User: Which surface of the target, a BLUF domain-containing protein from an unclassified Methylophilus, does this antibody Fv cover?

Target: MKFVLYTSALDQSKYDPSIVSDIIRHARKQNVKHSITGVLLFDGSTFTQYIEGQADGVDRLMEKILLDERHNRVFIITVGATQTRLYDKWELGYIDLTSQASDPKNIISKKDLNVKAFHKLIDRFVVG

Starting design: VH: EVQLVESGGGLVKPGGSLKLSCAASGFNFRVRGMSWVRQTPEKRLELVAHIERNGEKTYYPDTVKGRFTISRDNAKNTLYLQMSSLKSEDTAMYYCTRGYFLLYTLQYWGQGTTLTVSS VL: DIVMTQSHKFMSTSVGDRVSITCKASQDIKQFHAWYQQRPGQSPKLLIYSANVRQTGVPDRFTGSGSGTDFTFTISSVQAEDLAVYYCQQAYSAPPTFGGGTKLEIK

Model: It covers a helical face bearing acidic residues and leucines, along with neighboring, largely hydrophobic strands. All structures and binding outcomes here are computed, not measured.

Binder residues carry H: or L: for the heavy or light chain, numbered sequentially along each, while target residues have no prefix. CDR-H1 and CDR-H2 meet the helix around Leu66, CDR-L2 meets the strand around Val79, and CDR-H3 spans both.

User: With the starting design as the running best, what does L:Ser50Ile do?

Model: L:Ser50 in CDR-L2 hydrogen-bonds to the Val79 backbone. The substitution brings a large predicted loss, and no reliable binding pose emerges. Isoleucine lacks the hydroxyl and probably crowds the strand.

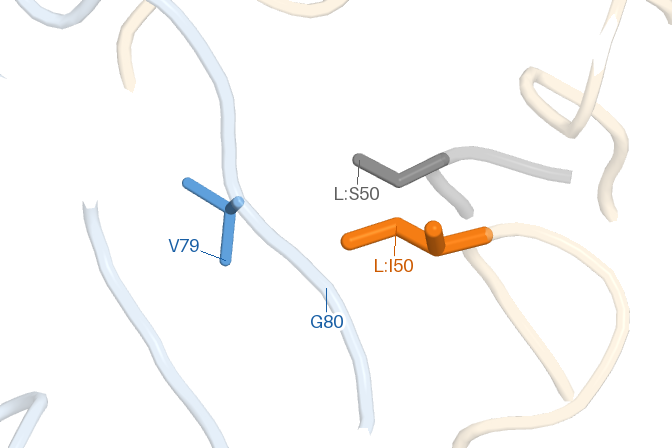
L:Ser50Ile beside Val79 and Gly80, with the old side chain gray, the new one orange and target residues blue. Throughout, dashed lines are the polar contacts of just the one model drawn; the text counts only contacts that most of the models share.

User: What about H:Phe101Gln?

Model: H:Phe101 in CDR-H3 lies against Asp59, Met62, Glu63 and Leu66. Predicted affinity decreases sharply, leaving the placement uncertain. A flexible, polar amide is probably a poor substitute for a broad ring on this helix.

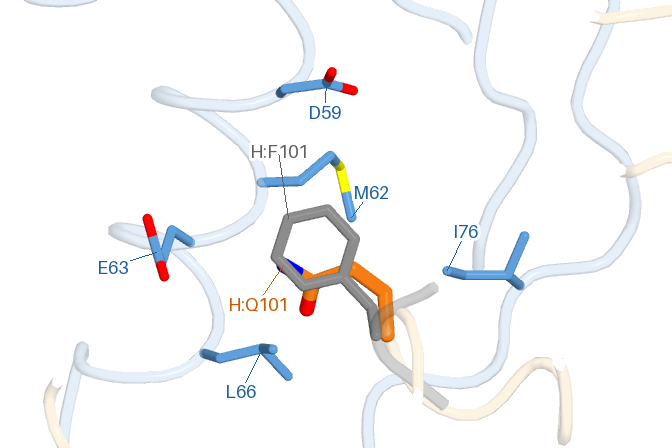
H:Phe101Gln among Asp59, Met62, Glu63, Leu66 and Ile76.

User: And L:Lys30Glu/L:Ser93Thr?

Model: L:Lys30 in CDR-L1 grazes Lys111, and L:Ser93 in CDR-L3 has no lasting target contact. The pair is strongly disfavored by the calculation and yields no dependable pose. Such sparse contacts do not explain the result.

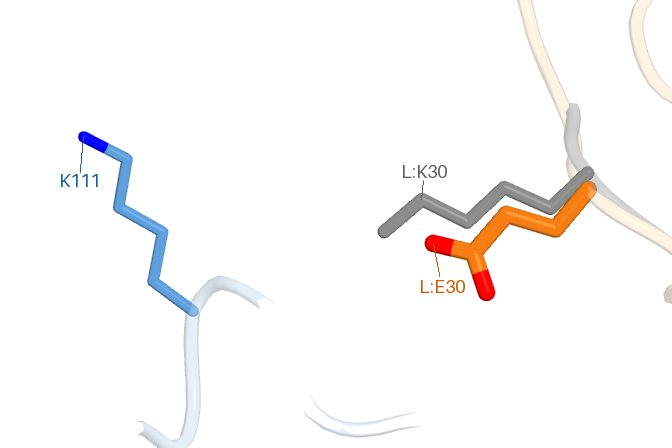
L:Lys30Glu near Lys111, with the variant overlaid on the earlier design's pose.

User: How does H:Leu102Trp fare?

Model: H:Leu102 in CDR-H3 touches Leu66 and Val74. This variant is expected to be a weaker binder. Tryptophan keeps both contacts and adds Phe75 and Ile76, but H:Phe101 loses Asp59 and H:Leu103 loses Ile76. The bulky ring seems to gain surface at its neighbors' expense.

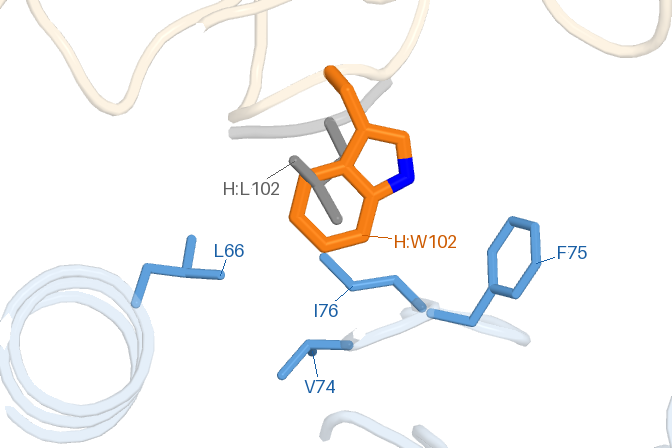
H:Leu102Trp with Leu66, Val74, Phe75 and Ile76.

User: What happens with H:Leu103Gly/L:Thr56Ile?

Model: H:Leu103 in CDR-H3 rests on Ile76, while L:Thr56 in CDR-L2 brushes Asp56. The combination is computed to be unfavorable. Glycine gives up Ile76, the new isoleucine only skims Ala55 and Asp56, and H:Arg30 loses Leu67. Lost hydrophobic packing or a floppier loop may be responsible, though neither substitution is isolated.

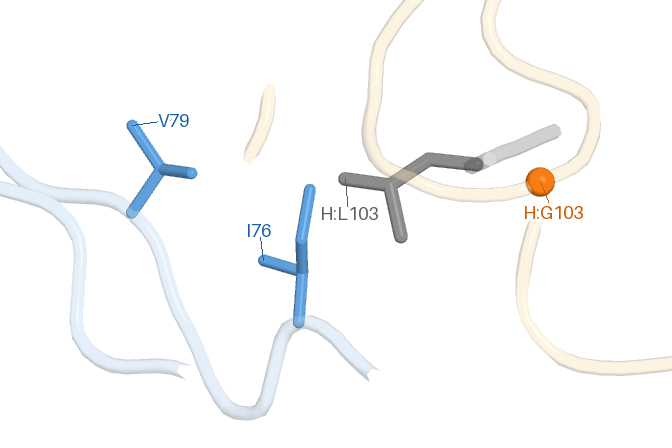
H:Leu103Gly near Ile76 and Val79.

User: And H:Tyr100Met/L:Lys30Tyr?

Model: H:Tyr100 in CDR-H3 hydrogen-bonds to Lys2 and Asp59 and lies against Asp59 and Val79, whereas L:Lys30 only just reaches Lys111. The predicted loss is large, with no settled pose. Methionine cannot reproduce tyrosine's polar bonding, a plausible cause, although the light-chain change may contribute.

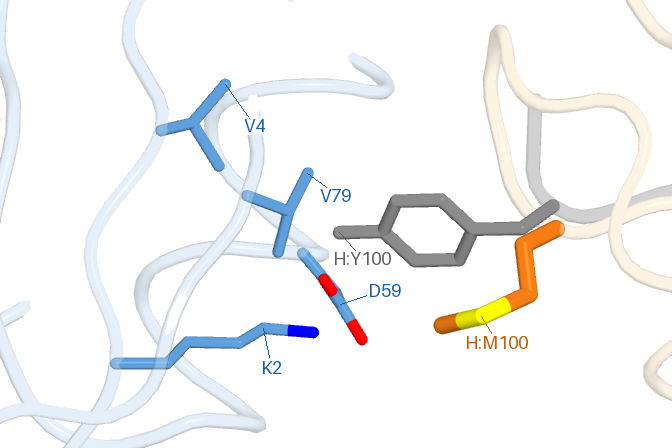
H:Tyr100Met overlaid on the earlier design's pose, with Lys2, Val4, Asp59 and Val79.

User: What does H:Leu103Trp/L:Ser50Tyr do?

Model: The leucine contacts Ile76, and the serine bonds to the Val79 backbone. Predicted affinity decreases steeply, and the binder cannot be placed reliably. Two large aromatics may not fit so close to the strand, though either could be responsible.

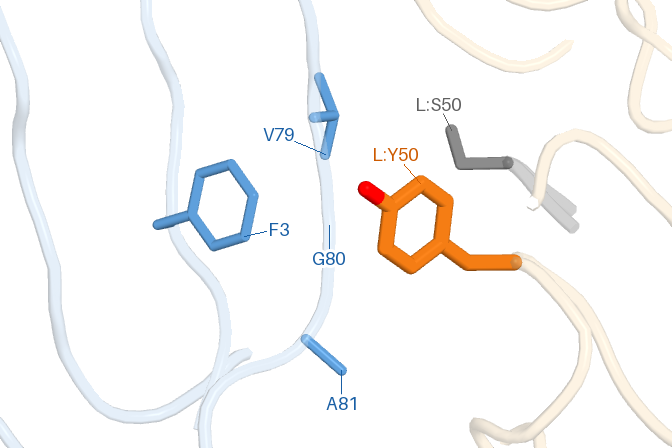
L:Ser50Tyr with Phe3, Val79, Gly80 and Ala81.

User: What about H:Tyr100Phe?

Model: This removes only the hydroxyl from the residue that bonds to Lys2 and Asp59. The variant is expected to be a much weaker binder, and its pose is unresolved. The ring alone appears insufficient, which points to those hydrogen bonds as an anchor.

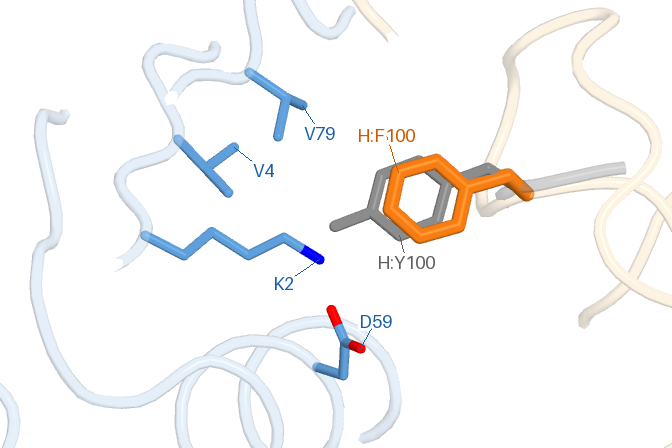
H:Tyr100Phe beside Lys2, Val4, Asp59 and Val79.

User: How does H:Arg30Leu/H:Arg53Ser fare?

Model: H:Arg30 in CDR-H1 leans on Leu67, while H:Arg53 in CDR-H2 touches Leu66 and hydrogen-bonds to its backbone. The calculation strongly disfavors the pair and gives no trustworthy pose. Shorter side chains may fail to reach the helix, but their effects cannot be separated.

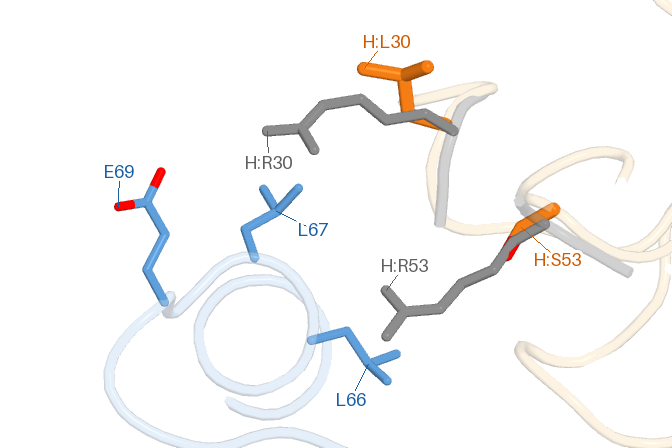
H:Arg30Leu/H:Arg53Ser with Leu66, Leu67 and Glu69.

User: And H:Phe101Ile?

Model: The original ring covers Asp59, Met62, Glu63 and Leu66. Isoleucine is computed to be highly unfavorable, with no well-defined complex. Together with the glutamine result, this suggests that the ring's size and flatness matter beyond simple hydrophobicity.

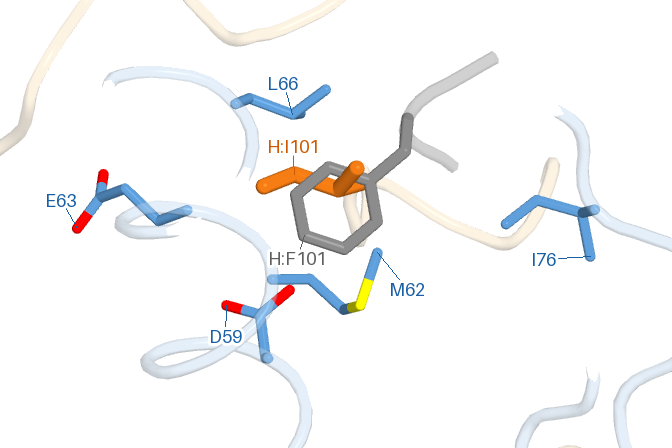
H:Phe101Ile among Asp59, Met62, Glu63, Leu66 and Ile76.

User: What happens with H:Val31Ile/H:Leu102Asn?

Model: H:Val31 in CDR-H1 touches Leu66 and Leu67, and H:Leu102 touches Leu66 and Val74. Predicted affinity increases, making this the running best. Isoleucine adds Glu63 to valine's contacts, while asparagine shifts to Phe75 and Ile76 and hydrogen-bonds to the Ile76 backbone.

Elsewhere, H:Arg32 gains a salt bridge with Glu63, H:Phe101 trades Asp59 for Ile76, and L:Tyr49 meets Val79. H:Asn28 and H:Arg30 lose their packing against Glu63 and Leu67, respectively. A compact amide pairing with the strand backbone may help, as may fuller helix coverage, but neither substitution can take sole credit.

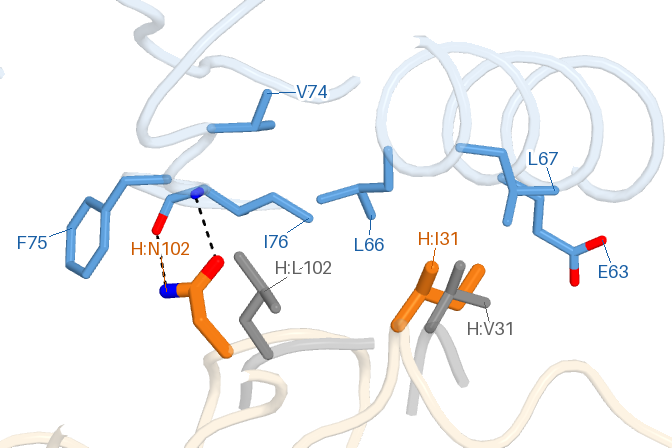
H:Val31Ile/H:Leu102Asn with Glu63, Leu66, Leu67, Val74, Phe75 and Ile76.

User: On that background, what does H:Tyr100His/L:Val53Asn do?

Model: H:Tyr100 bonds to Lys2 and Asp59 and now touches Ile76 as well as Val79. L:Val53 in CDR-L2 covers Gly80 and Ala81. A large predicted loss follows, without a credible pose. Histidine may be too short to bridge the charged pair, and asparagine may suit the small nonpolar patch poorly.

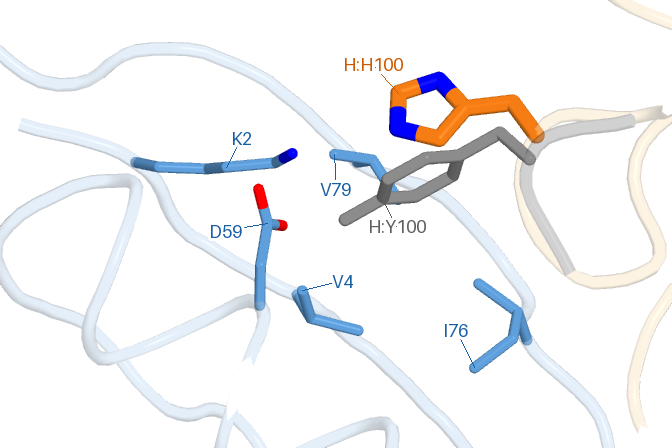
H:Tyr100His with Lys2, Val4, Asp59, Ile76 and Val79.

User: What about H:Asn54Asp?

Model: H:Asn54 in CDR-H2 makes no persistent target contact. Predicted affinity is essentially unchanged, so the substitution is not kept. Aspartate also stays unengaged, which probably explains why its charge matters little.

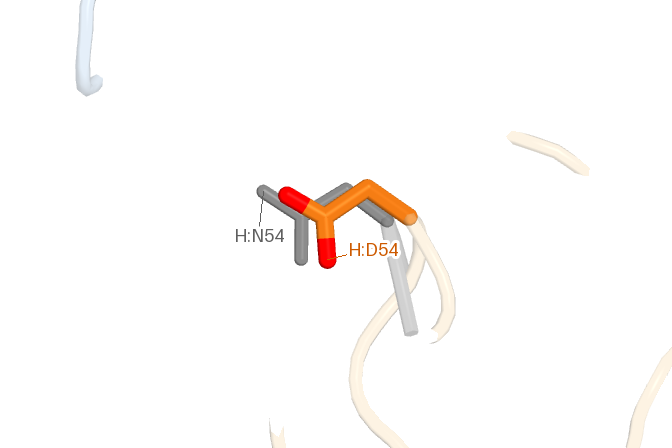
H:Asn54Asp, with no target residue near enough to draw.

User: And H:Gly99Asn?

Model: H:Gly99 in CDR-H3 has no stable contact with the target. The substitution is favored by the calculation and joins the running best. Asparagine makes none either, so contacts do not explain the gain. Replacing glycine might restrain the loop beside H:Tyr100.

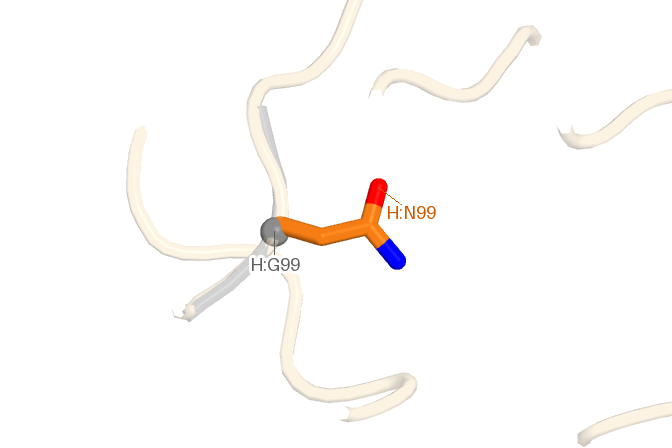
H:Gly99Asn, with no target residue within drawing range.

User: How does H:Ile31Phe/H:Phe101Met fare?

Model: H:Ile31 meets Glu63, Leu66 and Leu67, while H:Phe101 meets Met62, Glu63, Leu66 and Ile76. The variant is expected to bind far more weakly, and its placement is unreliable. Losing the H:Phe101 ring is a likely cause given the earlier single substitutions, though H:Phe31 could also crowd the helix.

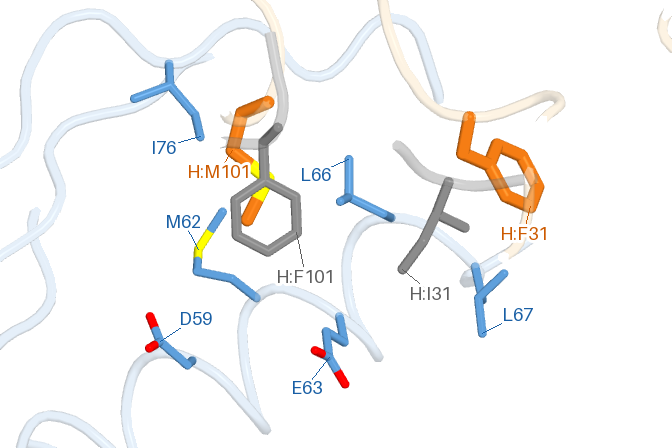
H:Ile31Phe/H:Phe101Met with Asp59, Met62, Glu63, Leu66, Leu67 and Ile76.

User: What does L:Phe32Trp do?

Model: L:Phe32 in CDR-L1 sits against Ile77 and Thr78. The result is a predicted loss. Tryptophan retains both contacts, but H:Tyr100 and L:Tyr49 lose Val79, suggesting that the larger ring nudges the binder off the strand.

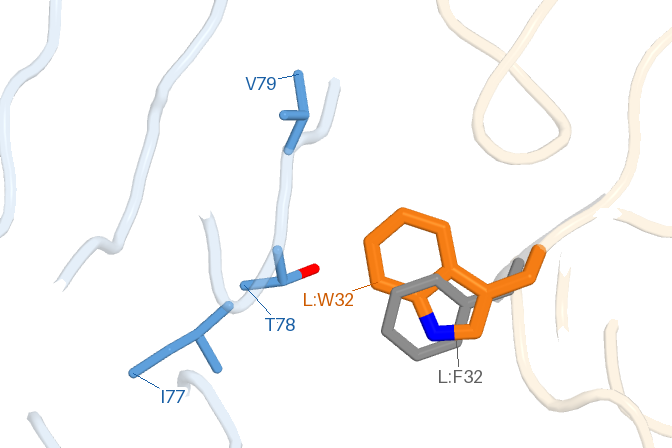
L:Phe32Trp beside Ile77, Thr78 and Val79.

User: What about H:Arg32Tyr/L:Pro96Val?

Model: H:Arg32 in CDR-H1 forms a salt bridge with Glu63, and L:Pro96 in CDR-L3 has no sustained target contact. The pair is computed to be favorable and is carried forward. Tyrosine hydrogen-bonds to Glu63, while valine remains unengaged. A neutral donor seems sufficient for Glu63, but the gain could also come from valine adjusting the binder's internal packing.

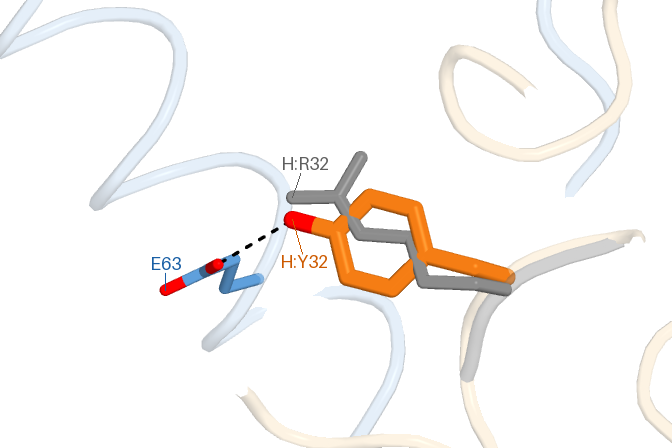
H:Arg32Tyr beside Glu63.

User: Which design is best overall?

Model: The one carrying H:Val31Ile/H:Arg32Tyr/H:Gly99Asn/H:Leu102Asn/L:Pro96Val. It is expected to be a much stronger binder than the starting design, and its interface is predicted with confidence.

Final design: VH: EVQLVESGGGLVKPGGSLKLSCAASGFNFRIYGMSWVRQTPEKRLELVAHIERNGEKTYYPDTVKGRFTISRDNAKNTLYLQMSSLKSEDTAMYYCTRNYFNLYTLQYWGQGTTLTVSS VL: DIVMTQSHKFMSTSVGDRVSITCKASQDIKQFHAWYQQRPGQSPKLLIYSANVRQTGVPDRFTGSGSGTDFTFTISSVQAEDLAVYYCQQAYSAPVTFGGGTKLEIK

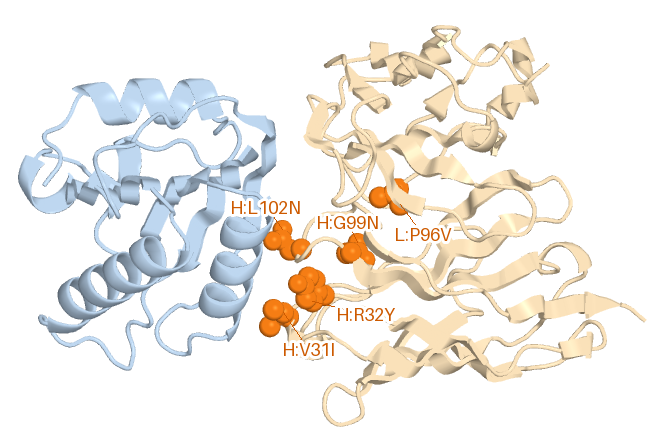
The whole final complex, with the target pale blue, the binder pale orange and side chains that differ from the start as orange spheres.

User: What does this target want from a binder?

Model: The predictions favor a CDR-H3 that bridges helix and strand. That means tyrosine at H:100 for its hydroxyl beside Lys2 and Asp59, and phenylalanine at H:101 against Met62, Glu63, Leu66 and Ile76. Next to them, H:Asn102 bonds to the Ile76 backbone and H:Leu103 supplies hydrophobic packing.

Along the helix, the favored design has aliphatic H:Ile31, a hydrogen-bond donor for Glu63 in H:Tyr32, and H:Arg53 against Leu66. Along the strand, it keeps small, polar L:Ser50 at the Val79 backbone, with L:Gln31 and L:Phe32 at Thr78, framework L:Tyr49 bonding to Lys2, and L:Val53 over Gly80 and Ala81. Asparagine is also preferred to glycine at H:99, while the gains involving H:31, H:32, H:102 and L:96 are seen only in pairs.

The calculations disfavor replacing H:Tyr100 or H:Phe101, even conservatively, and adding bulk at L:50, L:32 or H:102, where a larger side chain can disturb more than it adds.